Researcher: The target is an anti-sigma factor antagonist from Streptosporangiaceae.

Target sequence: MPLFTVSSDVYDSVLVVHADGELDYGHAPVFRSEMTRVWEAGTPALVVIDVAGLTFCDSAGVAELIWSLQRSRALNTRLVLAGVHGTLERILAITGLRSAFEVSPTVEEAVQGTS

Starting minibinder sequence: NAVEEFEFAVSFWRLARRRARRYLRENPDLSPAERADDEELLRRVRRQLRRARRRLRRARRAARAA

Here is the predicted structure of the unmutated complex.
């Protein structure tokens, strides 16, 4: 089984990206490639990055989340992180980045909360 | 490039270390469980900073050799 996988679902104007496993220096390019691919395909009104399946995230992983936020702002797209927990939550809090992100407990709540 | 990525990593973990140390210093009344959790976070941050510094040195050497 791969240590990191990323997959995307698109419905209407919502893009959901599921990141599972270890988002770290070695796997950041896999995440970036998928995000680039889906954003080149269209400009959604909402992007939800589901991180509930992440078991590890280092500074490279956090940099990918920051890049995604900056990209969404440049495109006037709302970005929500779903399922922030564990070490990622603690690192975002201590570094002062938690407040920069809109966070939802689940993908379902993020999608339903768009109106 | 690799050098820039590892420079970011070093800056990121230095900030995290500074804030984790400050929090422990400013909160002497933490419960034993709370203190243990925060000390473990600081240990993890220190390991990541050491790793990032090693990677930066390697990337800088590789860039000069090319």
């Amino acid at each position: 089984m791969p240590l990191f996988t990323v997959s995307s679902d698109v419905y209407d104007s919502v893009l959901v990206v599921h990141a599972d496993g270890e988002l770290d220096y070695g796997h950041a390019p896999v995440f970036r490639s998928e995000m680039t691919r889906v954003w080149e395909a269209g400009t959604p009104a909402l992007v939800v990055i589901d991180v509930a399946g992440l078991t590890f995230c280092d500074s490279a992983g956090v940099a990918e989340l920051i890049w995604s936020l900056q990209r969404s702002r440049a495109l006037n797209t709302r970005l929500v992180l779903a399922g922030v927990h564990g070490t990622l939550e603690r690192i975002l809090a201590i570094t002062g980045l938690r407040s920069a992100f809109e966070v939802s407990p689940t993908v379902e709540e993020a999608v339903q909360g768009t109106s | 490039n690799a050098v820039e990525e590892f420079e970011f990593a070093v800056s990121f973990w230095r900030l995290a270390r500074r804030r984790a140390r400050r929090y422990l210093r400013e909160n002497p009344d933490l419960s034993p469980a709370e203190r243990a959790d925060d000390e473990e976070l600081l240990r993890r941050v220190r390991r990541q900073l050491r790793r990032a510094r090693r990677r930066l040195r390697r990337a800088r050497r590789a860039a000069r050799a090319a």

All structures and binding outcomes here are computed predictions, not measurements.

What does A16L do in the binder's first helix?

Modeller: It is predicted to be severely damaging. The binder's Ala16 rests against target Ile94, and with leucine there, no reliable complex emerges. The larger side chain may not fit among its present neighbours.

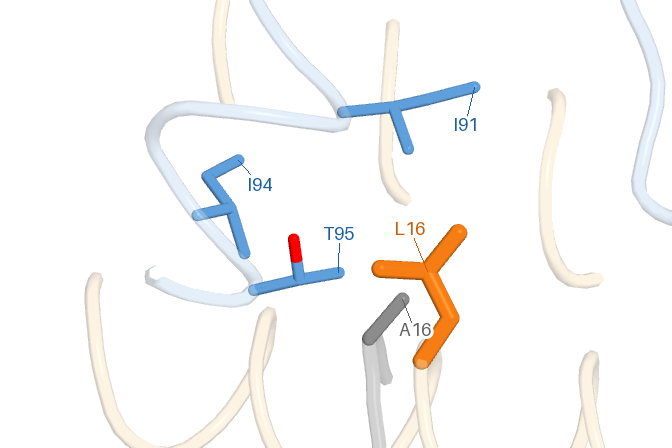
A16L beside target Ile91, Ile94 and Thr95, with the old side chain gray, the new one orange and target residues blue. Here and below, any dashes link polar atoms that lie close in one sampled model; a bond that most other predictions lack is treated as absent in the text.

Researcher: How does E5M+F12L+L41F compare with the start?

Modeller: It underperforms in silico. Met5 keeps the contact with target Tyr25. On the second helix, Phe41 reaches beyond target Arg90 to Ile91 and Ile94, while binder Phe8 gains target Ile66. However, Leu12 loses the phenylalanine's contacts with target Val62 and Ile91. That loss may outweigh the gains, though no substitution is isolated.

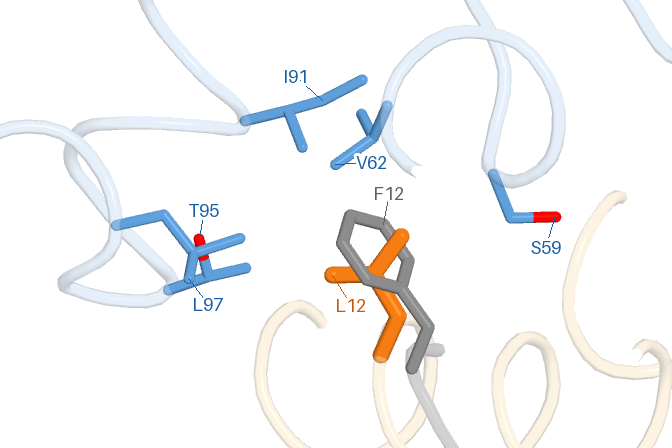
F12L with target Ser59, Val62, Ile91 and Thr95.

Researcher: What about L15H, in the first helix?

Modeller: This is predicted to be deleterious. Leu15 lies against target Thr95, whereas the histidine design has no dependable placement. A polar ring probably suits the threonine's methyl group less well than leucine does.

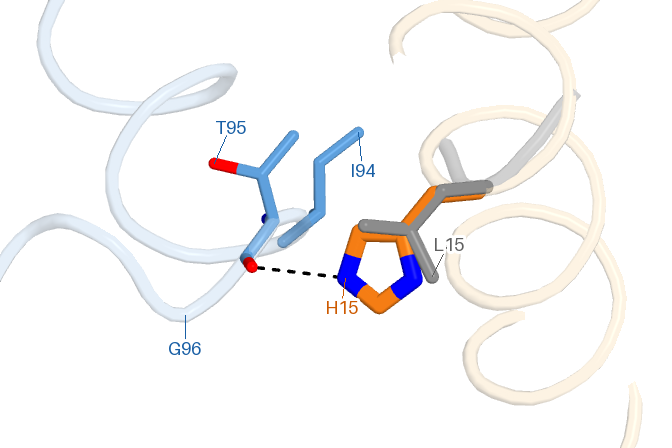
L15H near target Ile94, Thr95 and Gly96.

Researcher: And A2L+F12Y+L41R?

Modeller: That design underperforms badly in silico. Originally, Ala2 grazes target Tyr25, Phe12 sits among target Ser59, Val62, Ile91 and Thr95, and Leu41 meets target Arg90. Afterwards, the binding mode is uncertain. Burying a tyrosine hydroxyl or bringing two arginines together could each be costly.

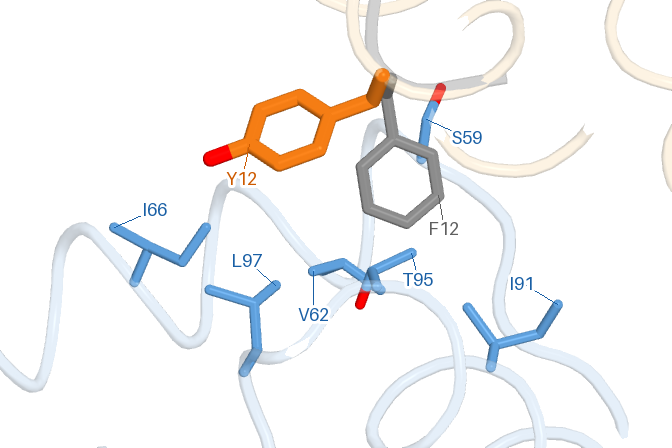
F12Y laid onto the earlier design's pose, near target Ser59, Val62, Ile91 and Thr95.

Researcher: What happens with V45D, in the second helix?

Modeller: It is predicted to be strongly deleterious. Val45 only brushes target Ile91, yet aspartate leaves no convincing complex. That light contact explains little, but a charge beside a hydrophobic surface may be hard to accommodate. The starting sequence remains the working design.

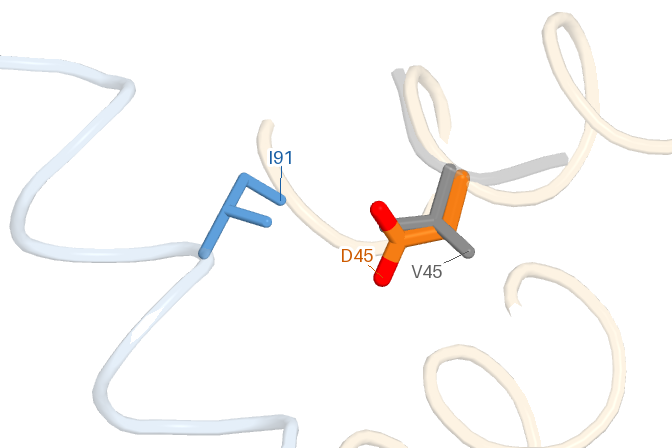
V45D laid onto the earlier design's pose, beside target Ile91.

Researcher: How does E5M+R44L+Q48M fare?

Modeller: It outperforms the start by a wide margin in silico and becomes the working design. Gln48 only skims target Phe56 and Asp58, while Met48 settles against Phe56, a plausible gain because methionine pairs well with aromatic rings. Position 5 still contacts target Tyr25, and position 44 still grazes target Thr87. All three become more hydrophobic, and their contributions cannot be separated.

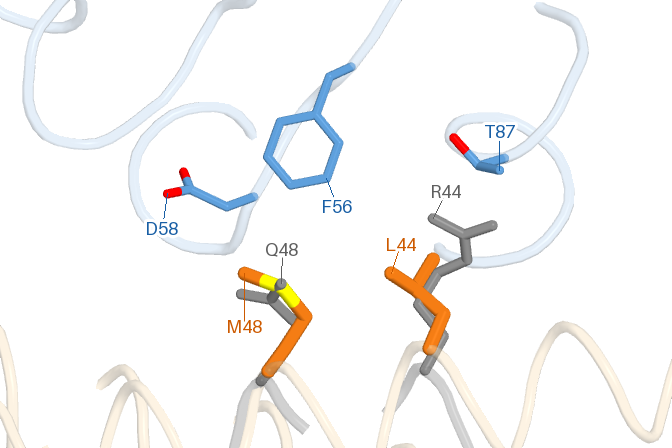
Q48M and R44L with target Phe56, Asp58 and Thr87.

Researcher: From there, what does R19L+M48V+R55D do?

Modeller: It is predicted to be highly damaging, with no trustworthy bound arrangement. In the working design, Arg19 hydrogen-bonds to the backbone of target Ile94 and Thr95, Met48 contacts target Phe56, and Arg55 leans on target Tyr25. Leucine's side chain cannot donate those bonds, and valine and aspartate have less reach, so all three may contribute.

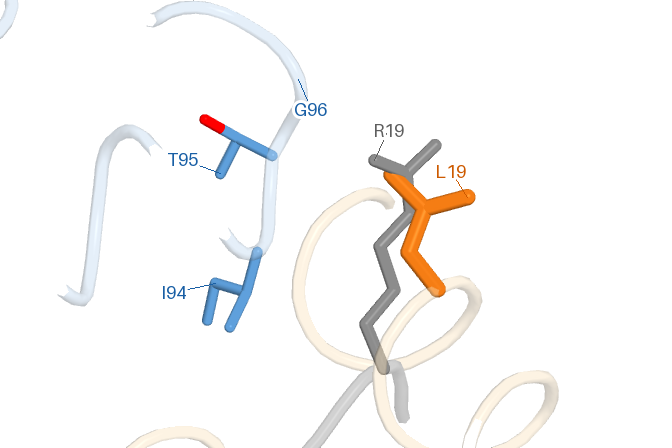
R19L beside target Ile94, Thr95 and Gly96.

Researcher: What about A20L, in the first helix?

Modeller: This is predicted to be beneficial, and it is carried forward. Ala20 hardly reaches target Ile94, but leucine packs against it, and binder Leu41 also gains target Ile91. The longer side chain seems to extend the hydrophobic cover over this target helix.

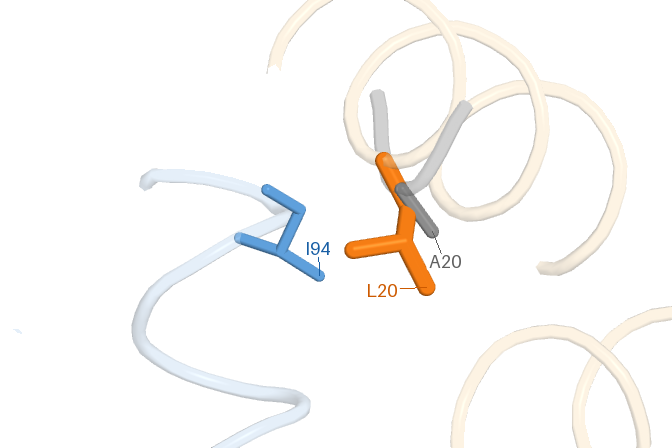
A20L next to target Ile94.

Researcher: What comes of adding A9G+F12L+L41F?

Modeller: The result outperforms the working design in silico and replaces it. Gly9, like alanine, only skims target Ser59. Leu12 gives up target Ile91 but keeps Ser59, Val62 and Thr95, and Phe41 retains target Arg90 and Ile91. Elsewhere in the binder, Phe8 gains target Ile66, Trp13 hydrogen-bonds to target Ser59, and Asp37 forms a salt bridge with target Arg90.

F12L and L41F also appear in an earlier design that underperforms, so context seems to matter. Glycine may let the helix settle differently, but the other accumulated substitutions could also be responsible.

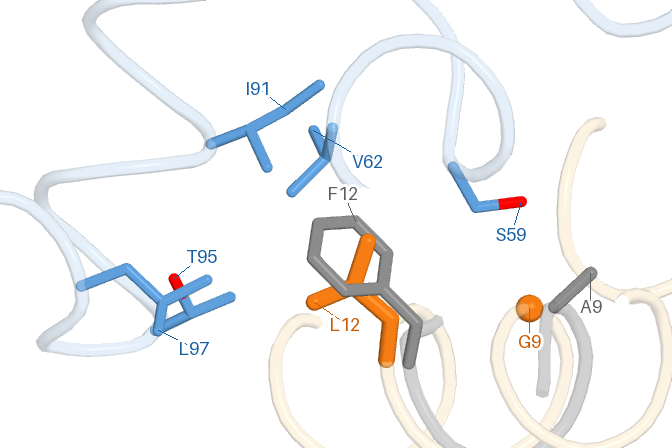
F12L and A9G with target Ser59, Val62, Ile91 and Thr95.

Researcher: What does A16L do on this background?

Modeller: Here it is predicted to be neutral, and it is not kept. Alanine lightly touches target Ile94 and Thr95, whereas leucine presses on both and on Ile91. Meanwhile, binder Leu12 loses target Thr95 and binder Phe41 loses target Ile91, so the changes may cancel. The smaller residue now at position 12 could explain why leucine is tolerated here but not in the starting design.

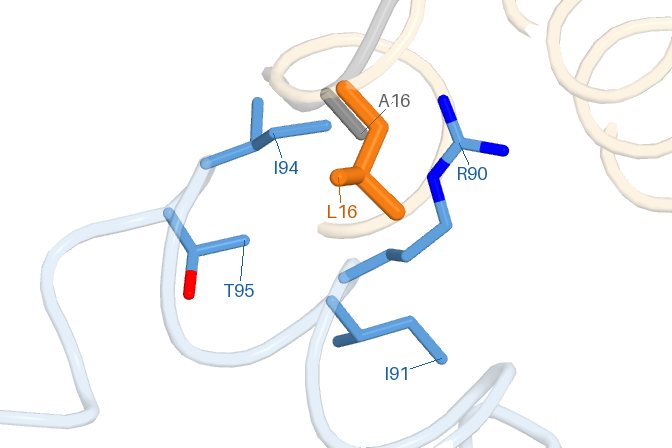
A16L among target Arg90, Ile91, Ile94 and Thr95.

Researcher: And G9A+D37K+L44Q?

Modeller: The combination is predicted to be damaging. Lys37 keeps the backbone hydrogen bond to target Arg90 but loses the salt bridge, putting like charges together. Positions 9 and 44 keep their faint contacts, while binder Trp13 loses its hydrogen bond to target Ser59. Either loss could matter.

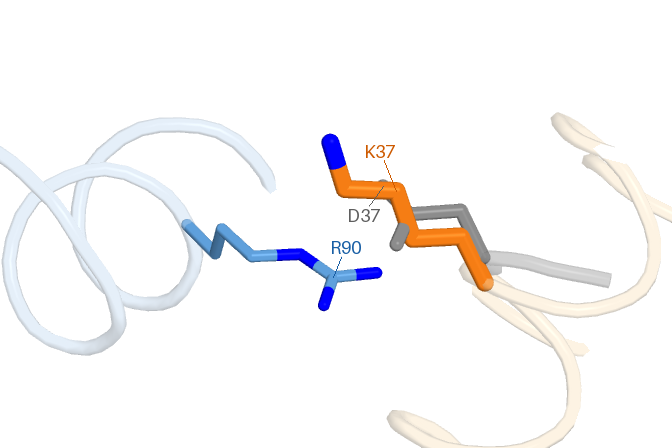
D37K beside target Arg90.

Researcher: How about G9A+L44R+R51K?

Modeller: It underperforms in silico. Ala9 still grazes target Ser59, Arg44 brushes target Phe56 but no longer Thr87, and position 51 has no lasting contact either way. Elsewhere, binder Trp13, Arg19 and Asp37 lose hydrogen bonds to target Ser59, Ile94 and Arg90, respectively. Both this design and the previous one restore Ala9 and lose the Trp13 bond, hinting that glycine helps it form.

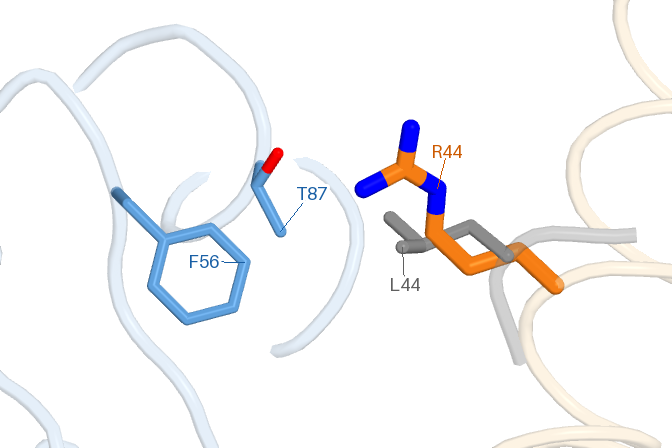
L44R near target Phe56 and Thr87.

Researcher: What is the effect of A33E, in the second helix?

Modeller: It is predicted to be tolerated, with essentially no change. Neither side chain has a steady partner on the target, which probably explains the indifference. The working design keeps Ala33.

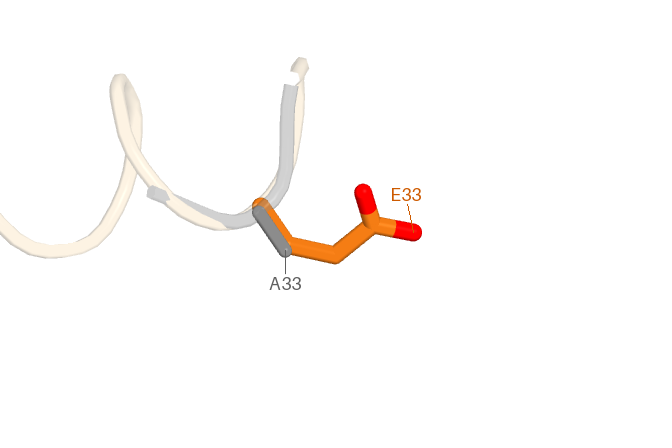
A33E, with no target residue close enough to be drawn.

Researcher: And M5D, near the start of the first helix?

Modeller: That is predicted to be neutral, so Met5 stays. Methionine lies against target Tyr25 and Ala60, while aspartate makes no persistent contact. This packing apparently adds little, a reminder that a visible contact need not be an important one.

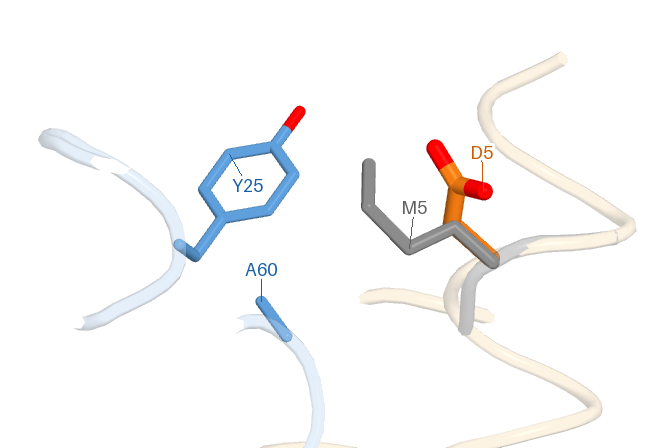
M5D with target Tyr25 and Ala60.

Researcher: What does F41Y do?

Modeller: The tyrosine design underperforms in silico. Phe41 rests on target Arg90 and Ile91. Tyrosine keeps the former but trades packing on Ile91 for a hydrogen bond to its backbone, and binder Asp37 loses its backbone bond to target Arg90. The new bond seems not to repay these losses.

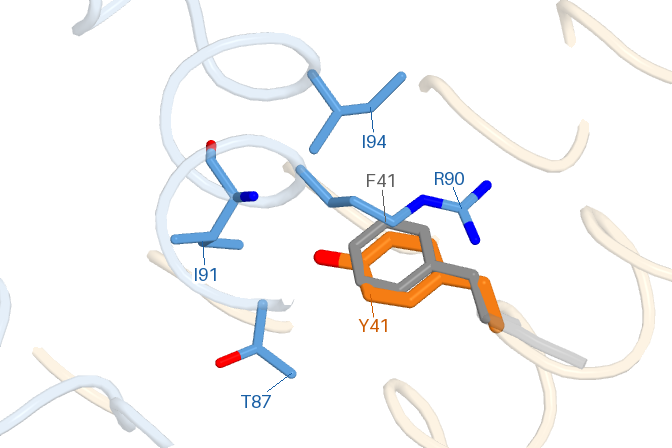
F41Y among target Thr87, Arg90, Ile91 and Ile94.

Researcher: How does R19I compare?

Modeller: It is predicted to be severely deleterious. Isoleucine preserves the packing against target Ile94 but not arginine's hydrogen bonds to the backbone of Ile94 and Thr95. Binder Asp37 also loses its backbone bond to target Arg90. Exposed carbonyls at the end of a helix welcome a positively charged donor, which is likely why arginine suits this spot.

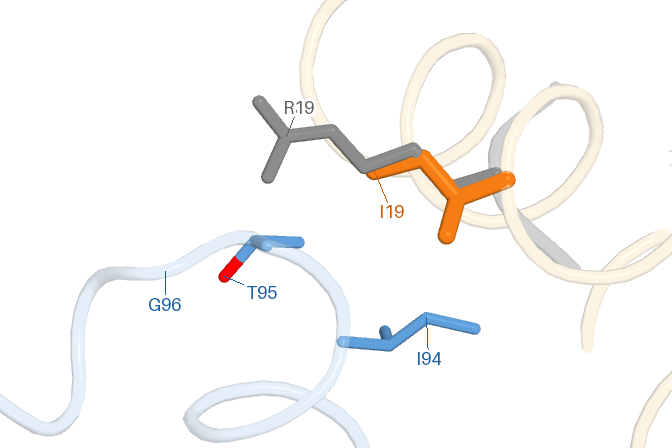
R19I beside target Ile94, Thr95 and Gly96.

Researcher: What about A16L+F41W+R55L?

Modeller: In silico, it underperforms greatly. Leu16 again contacts target Ile91, Ile94 and Thr95. Trp41 keeps target Arg90 but exchanges Ile91 for Thr87, and Leu55 lets go of target Tyr25. Binder Leu12 and Trp13 lose target Thr95 and Ile91, respectively, and binder Asp37 loses its backbone bond. Since A16L alone is neutral here, the cost probably comes from the other substitutions or from crowding in combination.

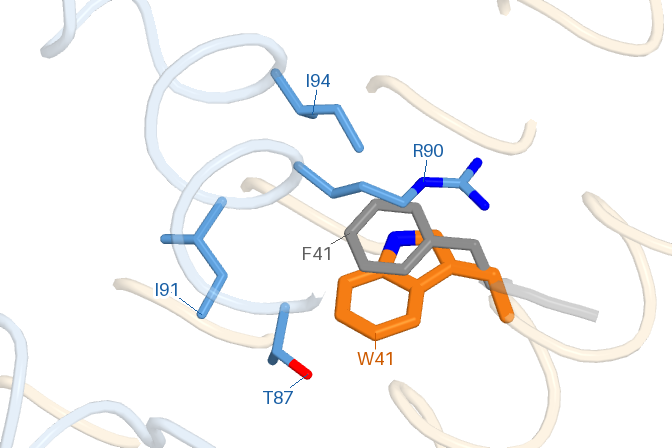
F41W with target Thr87, Arg90, Ile91 and Ile94.

Researcher: And G9A+D38F+F41L?

Modeller: This is predicted to be very damaging, and the binder cannot be placed with confidence. It removes Asp38, which forms a salt bridge with target Arg90, along with the Phe41 ring on target Arg90 and Ile91 and the glycine near target Ser59. Earlier working designs accommodate Ala9 and Leu41, which casts suspicion on D38F, but those designs also have Phe12, so the cause stays open.

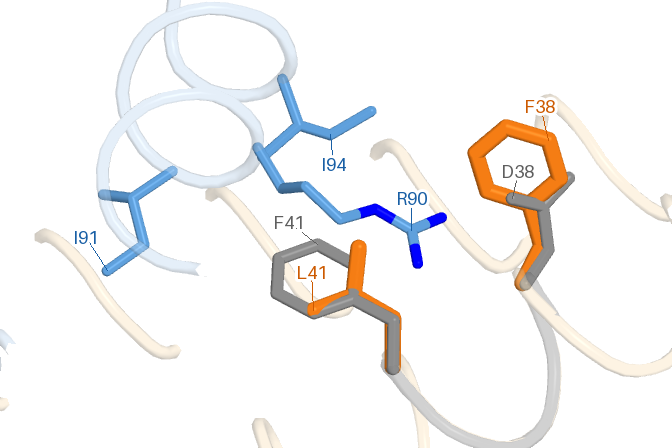
F41L and D38F laid onto the earlier design's pose, near target Arg90, Ile91 and Ile94.

Researcher: Which design is best overall?

Modeller: The one carrying E5M+A9G+F12L+A20L+L41F+R44L+Q48M. It far outperforms the start in silico, and its interface is predicted with confidence.

Final sequence: NAVEMFEFGVSLWRLARRRLRRYLRENPDLSPAERADDEEFLRLVRRMLRRARRRLRRARRAARAA

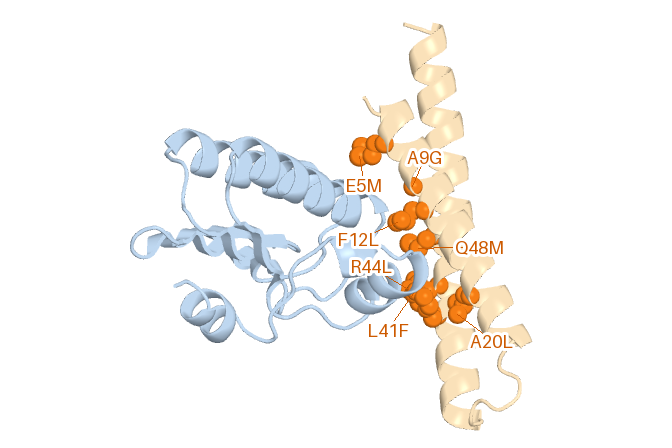
The whole final complex, with the target pale blue, the binder pale orange and side chains that differ from the start as orange spheres.

Researcher: What does this target want from a binder?

Modeller: The predictions favor a hydrophobic face on the first helix. Binder Phe8 and Leu12 cover the target helix around Ser59 and Val62, Trp13 spans target Asp58, Ser59 and Ile91, and Leu15 and Leu20 meet target Thr95 and Ile94. Phe6 and, from the second helix, Arg55 rest on target Tyr25. Gly9, Leu44 and Met48 are favored as parts of combinations, though Met48's packing is not evident in the final complex.

They also favor specific polar partners: Arg19 donating hydrogen bonds to the target backbone at Ile94 and Thr95, and acidic residues at binder positions 37 and 38 facing target Arg90. Beside these, phenylalanine suits position 41 better than tyrosine.

The predictions argue against a hydrophobic replacement for binder Arg19, histidine at 15, aspartate at 45 and, less certainly, tryptophan at 41 or removal of either acid. Leucine at 16 is neutral at best, while positions 5 and 33 each tolerate an acidic side chain.